# Side-chain replacements in a minibinder against a PIN domain

The binder covered a mostly helical surface of a PIN domain-containing protein, where aromatic and aliphatic side chains lay among polar and charged ones. All structures and binding outcomes here were computed, not measured.

Target sequence: MDNILIDTDVLMDFFFDREPFAQFSTEILNRCEEKRLNGFTTPVIICNVYYLLRKTAKHQLIIEKIKQLLSIIEIIEMDKDVVLDALNSEFKDFEDALQNFSAVQIGKINIILTRNIKDFKKSDLAILTPETYLKGKTSG

Starting minibinder, 76 residues: SPEEANKVSEETVKEFGRLAAKIIEGGEDDYKDSVFKIYSSLTKKKQEHLMFNLALRFMFTFAFKLRQLLNELAAQ

In silico complex, binder last:
Amino acid sequence: MDNILIDTDVLMDFFFDREPFAQFSTEILNRCEEKRLNGFTTPVIICNVYYLLRKTAKHQLIIEKIKQLLSIIEIIEMDKDVVLDALNSEFKDFEDALQNFSAVQIGKINIILTRNIKDFKKSDLAILTPETYLKGKTSG
Amino acid sequence: SPEEANKVSEETVKEFGRLAAKIIEGGEDDYKDSVFKIYSSLTKKKQEHLMFNLALRFMFTFAFKLRQLLNELAAQ
Repeated sequence: MDNILIDTDVLMDFFFDREPFAQFSTEILNRCEEKRLNGFTTPVIICNVYYLLRKTAKHQLIIEKIKQLLSIIEIIEMDKDVVLDALNSEFKDFEDALQNFSAVQIGKINIILTRNIKDFKKSDLAILTPETYLKGKTSG
Repeated sequence: SPEEANKVSEETVKEFGRLAAKIIEGGEDDYKDSVFKIYSSLTKKKQEHLMFNLALRFMFTFAFKLRQLLNELAAQ
């Protein structure tokens, strides 16, 4: 069973129904709910999701939905070492560096799902879109 | 405002969600035509707003099954 970090844009494609991407984000989350994937997120991603949803939804609804999300995926701790690794990295985007080094530190995540492939070019992990990931799994 | 023109009413969200649940959770296939008629009558932006509101209210498996249902009905 794969251990995957789910980036902000993948979650927002699901919430905002952004086709053609939303269908794949929805399937990823469904597989996490069915315990066919081990999904992971970070406190930074959760903060981003909350803020983006606040533009169109009320606080209480968002809080309940984030709790539901965390019932089907895990959250990674971010300690000082993760932050220092991100600060010392060659990543152009600091938030992406934080996601990368959080995934690296936990040691069992080998895949980041995102549409922003180029932002993770410095990563040693597999960087895939949800569509590319799912197509690789249909054959087994 | 343009943003308000792209929204569906709370009543529409609740009625659509109720009918969709009768199909997905209840197996009551007689509601399929009603669900698709409501959905297909909406502009793309209103469909996105409807699906956003349902995504906040239902489990992730429900959202997946709803997307499958709507795709099946569109193909008929």

Each variant was compared with its parent, the best design so far, and its replacements were carried forward only where stated. Replaced residues belong to the binder, and their contact partners to the target.

## 1. F64Y

F64, in binder helix 5, lay against target T26, E27 and N30. The predicted binding verdict on F64Y was an improvement, and this variant became the parent. Tyrosine touched the same residues, so the contacts did not explain the gain, although its hydroxyl may have suited these polar surroundings.

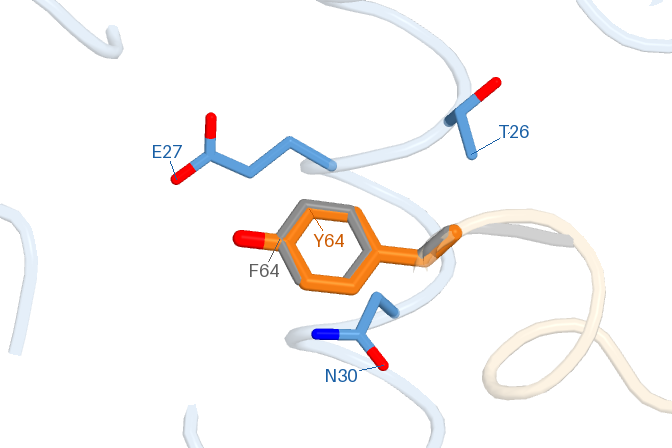
F64Y beside target T26, E27 and N30, with the old side chain gray, the new one orange and target residues blue. Here and below, any dashes link polar atoms that lie close in one sampled model; some don't hold up in repeat predictions, and the text doesn't count them.

## 2. T61I

T61, in helix 5, hydrogen-bonded to target N30 and E33, also engaging E33 through its backbone. When T61I was introduced, the outcome was a large decline in predicted binding. The complex could not be modelled reliably. Isoleucine lacks a hydroxyl and presumably left these polar partners unsatisfied.

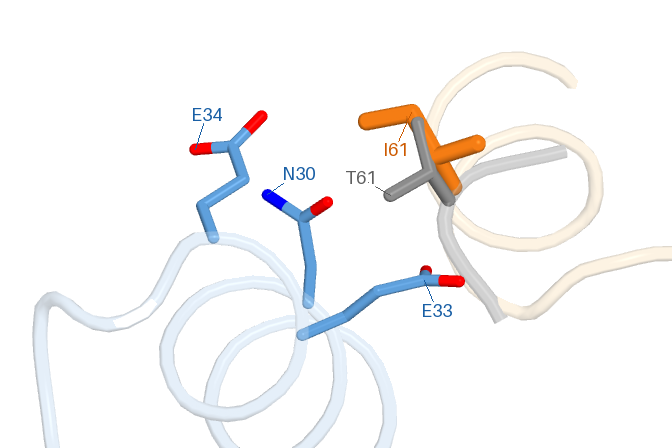
T61I with target N30, E33 and E34.

## 3. R67K

R67, in helix 5, formed salt bridges with target D17 and E19, touched A22 and Q23, and hydrogen-bonded to T26. Carrying R67K, the design was expected to bind far more strongly, and it became the parent. Lysine kept the bridges and packing, and now rested against T26 without the hydrogen bond. Its smaller charged group perhaps fitted the acidic loop more easily.

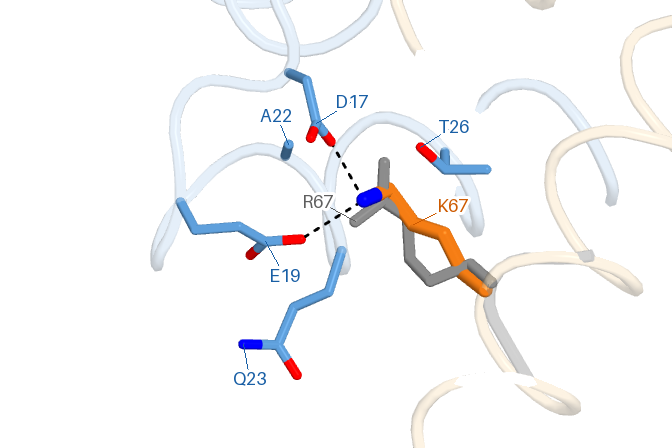
R67K with target D17, E19, A22, Q23 and T26.

## 4. F60P

F60, in helix 5, nestled among target F14, L29, K65, Q68, L69 and I72, its backbone bonded to E33. For F60P, computed binding was lower. Proline reached only F14, L29 and I72, and binder A63 lost contact with target F14. Proline probably underfilled the pocket, and it has no amide hydrogen to offer E33.

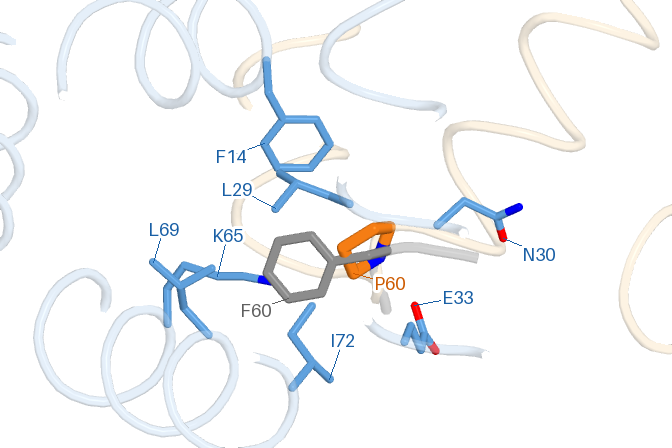
F60P with target F14, L29, E33, K65, L69 and I72.

## 5. M51R+F60W

M51, in helix 4, touched target D17, while F60 occupied its largely hydrophobic pocket. The verdict on M51R+F60W was much worse predicted binding. Yet arginine added a salt bridge to D17, and tryptophan kept phenylalanine's contacts while also pressing against E33. The larger ring may have crowded the pocket, but neither replacement was tested alone.

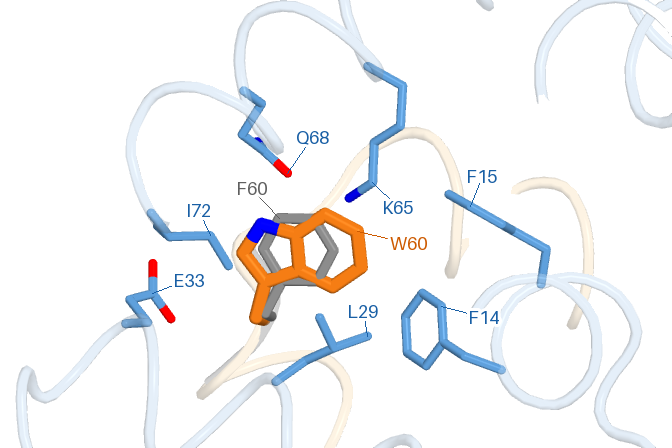
F60W with target F14, L29, E33, K65, Q68 and I72.

## 6. F52P

F52, in helix 4, contacted target F16, L53, T56 and A57. The replacement F52P was made, and modelled binding declined sharply. No dependable bound arrangement emerged. Proline interrupts helical hydrogen bonding, so it may have distorted this part of the binder.

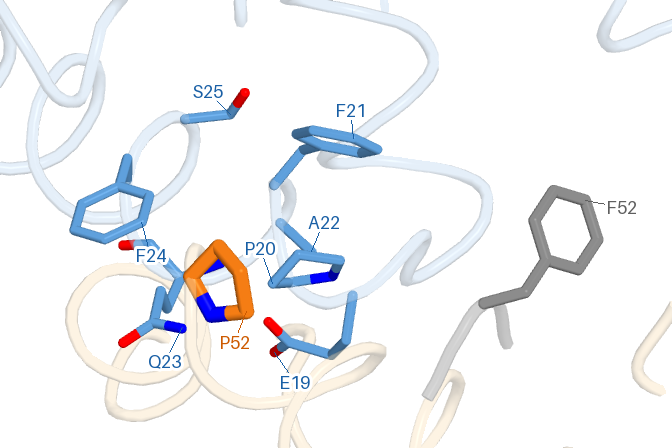
F52P, superimposed on the parent's pose, with target residues E19 through S25.

## 7. E48Q

E48, in helix 4, only grazed target F16 and D17. With E48Q, the design was predicted to be a stronger binder, and it became the parent. Glutamine settled against D17 and hydrogen-bonded to its backbone. The amide probably helped by supplying a donor while removing a negative charge beside the aspartate.

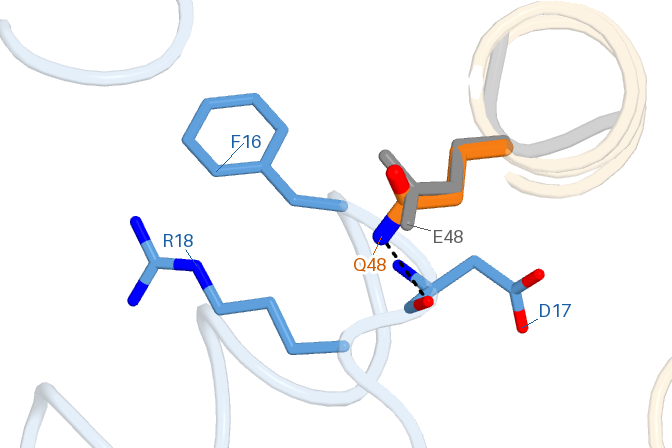
E48Q with target F16, D17 and R18.

## 8. A55L

A55, in helix 4, sat against target F14, with a backbone hydrogen bond to K65. For A55L, predicted binding was far lower. The binder could not be placed with confidence, leaving the new contacts uncertain. Leucine was probably too bulky for such a close approach.

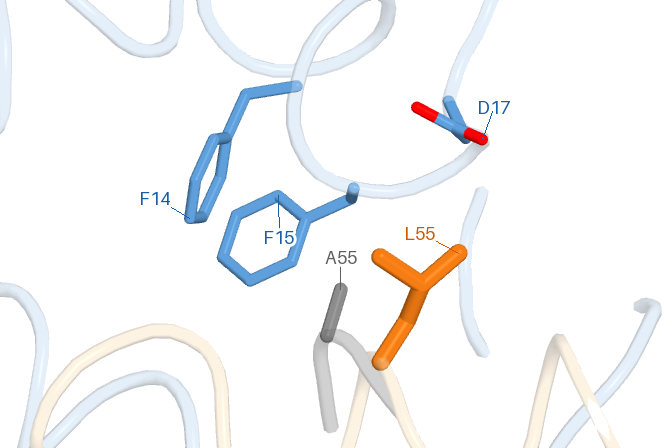
A55L with target F14, F15 and D17.

## 9. M51W

Binder M51 rested on target D17. For M51W, the computed verdict was roughly steady binding. Tryptophan touched F14, D17 and T26 and hydrogen-bonded to the F14 backbone, but binder K67 lost its packing against target A22 and T26. These gains and losses may have cancelled.

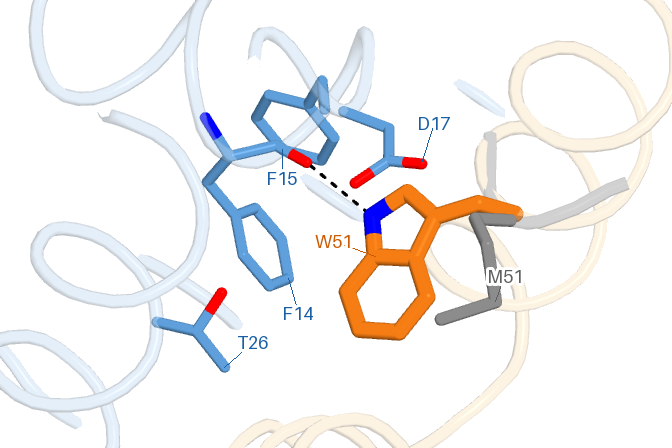
M51W with target F14, F15, D17 and T26.

## 10. Q48Y

Binder Q48 touched target D17 and hydrogen-bonded to its backbone. Introducing Q48Y brought a steep decline in expected binding. Tyrosine still lay against D17, but the hydrogen bond was gone, suggesting that a well-placed donor mattered more here than bulk.

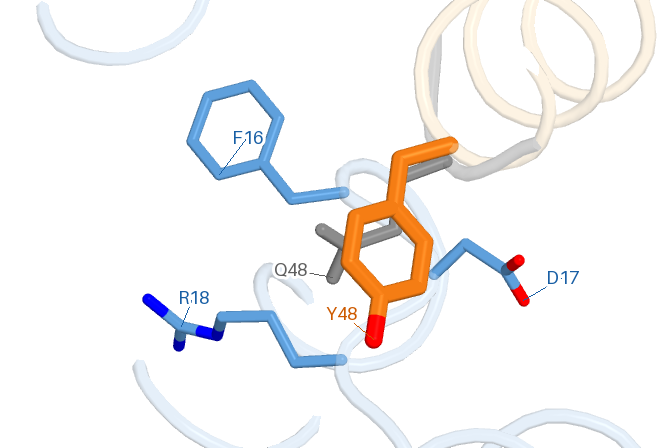
Q48Y with target F16, D17 and R18.

## 11. F58D

F58, in the loop between binder helices 4 and 5, made a backbone hydrogen bond to target K65. Carrying F58D, the design was predicted to bind more weakly than the parent. That bond disappeared, and the aspartate lay near target E33, where like charges probably repelled.

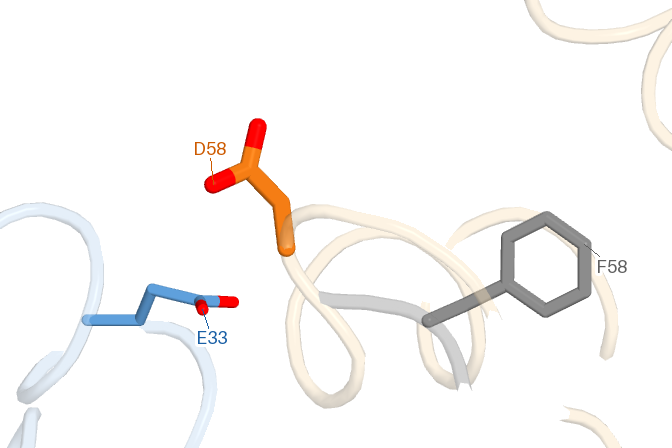
F58D with target E33, the parent superimposed on the variant's pose.

## 12. F52V+F58Y

Binder F52 covered target F16, L53, T56 and A57, and the F58 backbone held target K65. For F52V+F58Y, modelled binding was about the same. Valine retained only F16, tyrosine preserved the backbone bond, and binder Q48 gained a hydrogen bond to the F16 backbone. The ring at 52 thus seemed dispensable, although compensation by Y58 could not be excluded.

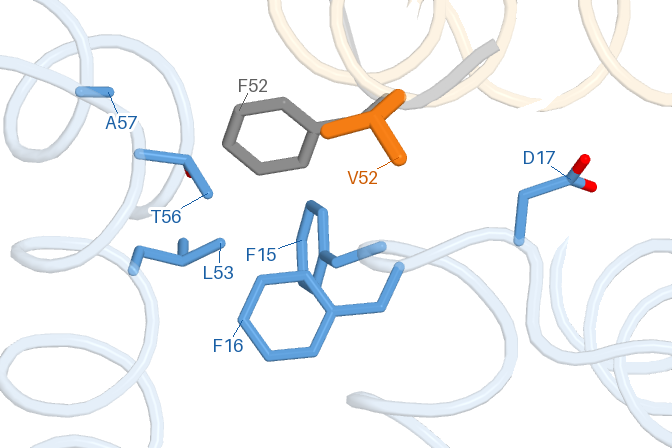
F52V with target F16, L53, T56 and A57.

## 13. F52K+A55Y

Binder F52 lay on the patch around target F16, while A55 met F14 and K65. The predicted verdict on F52K+A55Y was greatly worsened binding. Lysine touched only F16; tyrosine kept alanine's contacts and added a hydrogen bond to D17. Crowding at 55 would agree with A55L, but a charge on the hydrophobic patch may also have contributed.

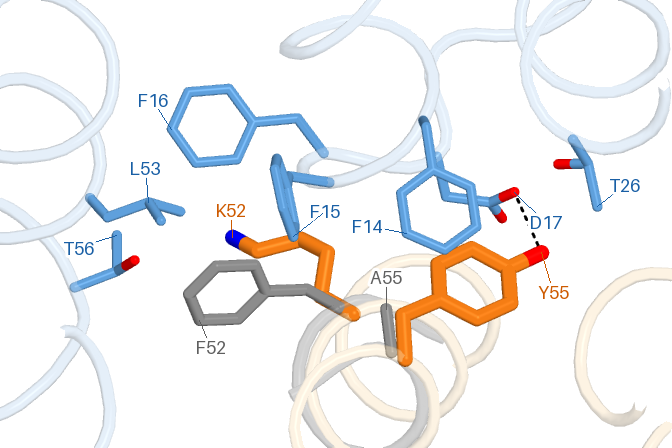
F52K+A55Y with target F14, F16, D17, L53 and T56.

## 14. M59S+A63M

M59, in the binder loop, contacted target E33 and Q68, and A63, in helix 5, touched F14. The replacements M59S+A63M were made, and the outcome was improved predicted binding; both passed into the parent. Serine scarcely reached the target, while the new methionine lay against F14. Fuller packing there or a less crowded loop might explain the gain, but their effects were not separated.

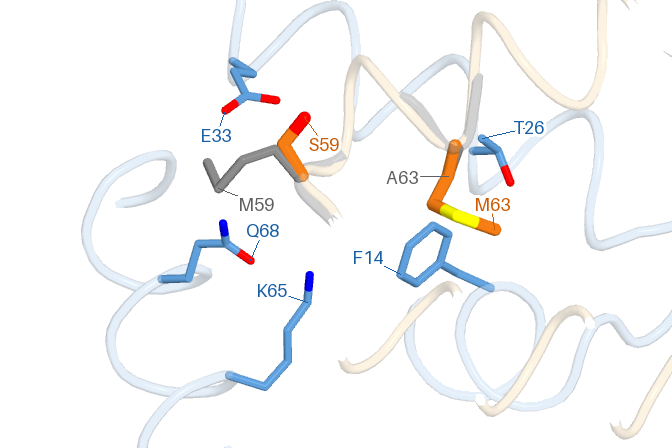
M59S+A63M with target F14, T26, E33, K65 and Q68.

## 15. A55W

Binder A55 still adjoined target F14 and bonded through its backbone to K65. Carrying A55W, the design was expected to be a far weaker binder. Tryptophan added contacts with F15 and Q68, including a hydrogen bond to the latter. However, binder F52 lost target F16 and T56, and binder L56 lost F15, suggesting that the bulky ring displaced helix 4.

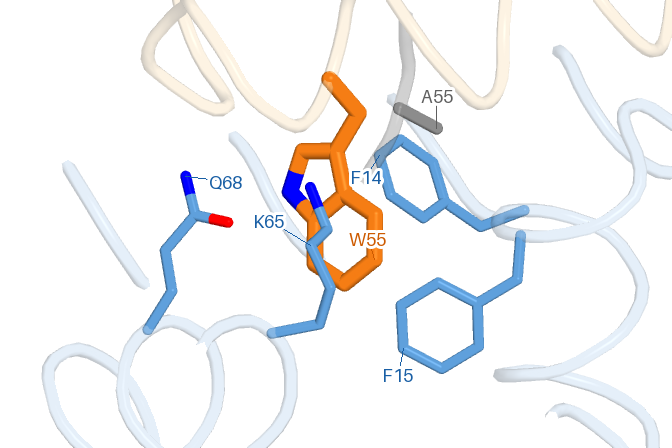
A55W with target F14, F15, K65 and Q68.

## 16. T61V+K67A

Binder T61 hydrogen-bonded to target N30 and E33, while K67 paired with D17 and E19 and touched A22 and T26. For T61V+K67A, computed binding was lower. Valine kept the backbone bond and leaned on E33, but alanine made no lasting contact. Losing the hydroxyl's hydrogen bonds, the salt bridges or both probably accounted for the decline.

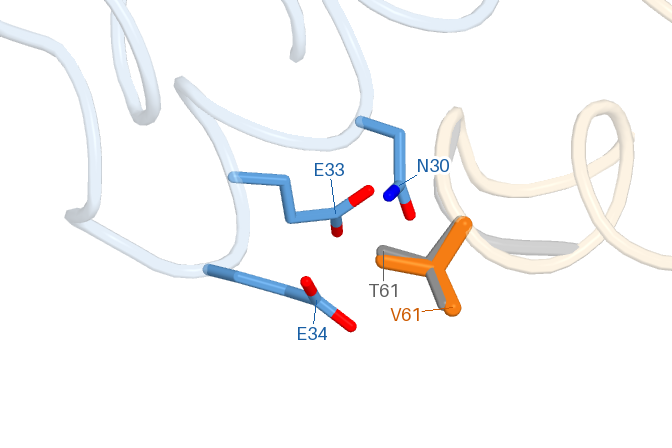
T61V with target N30, E33 and E34.

## 17. Y64T

Binder Y64 spanned target T26, E27 and N30. The modelled verdict on Y64T was much poorer binding. Threonine touched N30 and hydrogen-bonded to the T26 backbone but no longer reached E27. The new bond apparently could not make up for the ring's broad coverage.

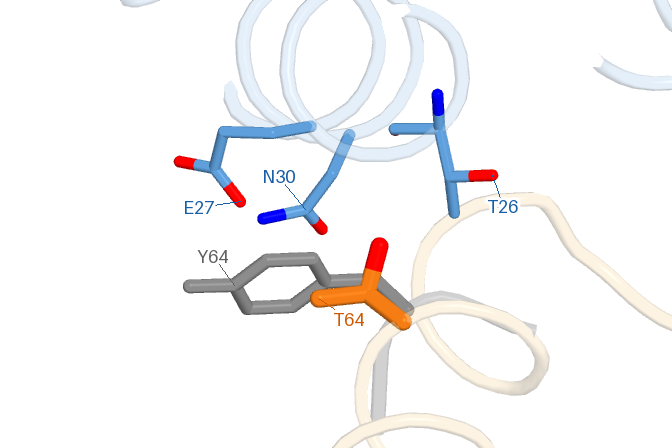
Y64T with target T26, E27 and N30.

## 18. D30S

D30, in binder helix 3, had no persistent contact with the target. When D30S was introduced, predicted binding was essentially unchanged. Serine made no lasting contact either, as would be expected of a position outside the interface.

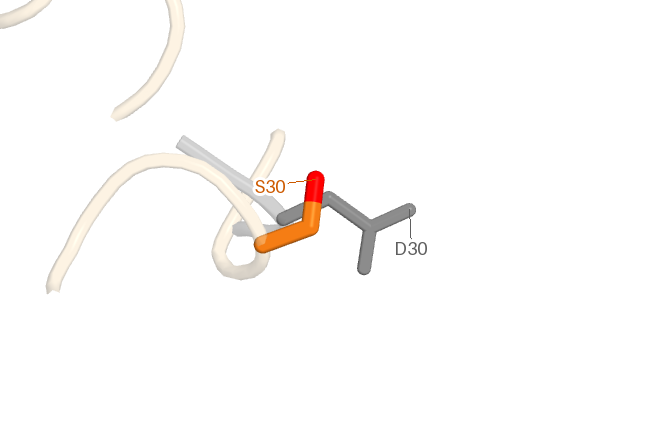
D30S, with no target residue near enough to be drawn.

## What the target wants from a binder

The best design was variant 14, which carried E48Q+M59S+A63M+F64Y+R67K. Its interface was modelled with confidence, and its predicted binding was far better than that of the starting design.

Final sequence: SPEEANKVSEETVKEFGRLAAKIIEGGEDDYKDSVFKIYSSLTKKKQQHLMFNLALRFSFTFMYKLKQLLNELAAQ

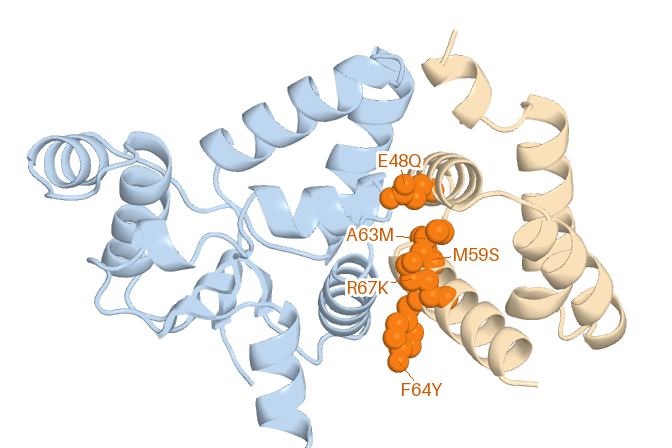
The final complex, with the target pale blue, the binder pale orange and side chains that differ from the start as orange spheres.

The predictions favored a hydrophobic center built from binder helices 4 and 5. Phenylalanine at 60 filled the pocket around target F14, L29 and I72, with a small alanine at 55 and leucine at 56 nearby. Methionine at 63 was favored together with serine at 59.

Around this center, the predictions favored side chains matched to the target's polar rim: glutamine at 48 for the D17 backbone, threonine at 61 for N30 and E33, tyrosine at 64 across T26, E27 and N30, and lysine at 67 for D17 and E19. Binder positions 30 and 51 each tolerated a replacement, as did 52 and 58 in combination.

The features to avoid were bulk at 55, proline in the interface helices, negative charge near target D17 or E33, and loss of the hydroxyl at 61 or the ring at 64. Extra contacts alone did not ensure better predicted binding, particularly when neighboring residues lost theirs.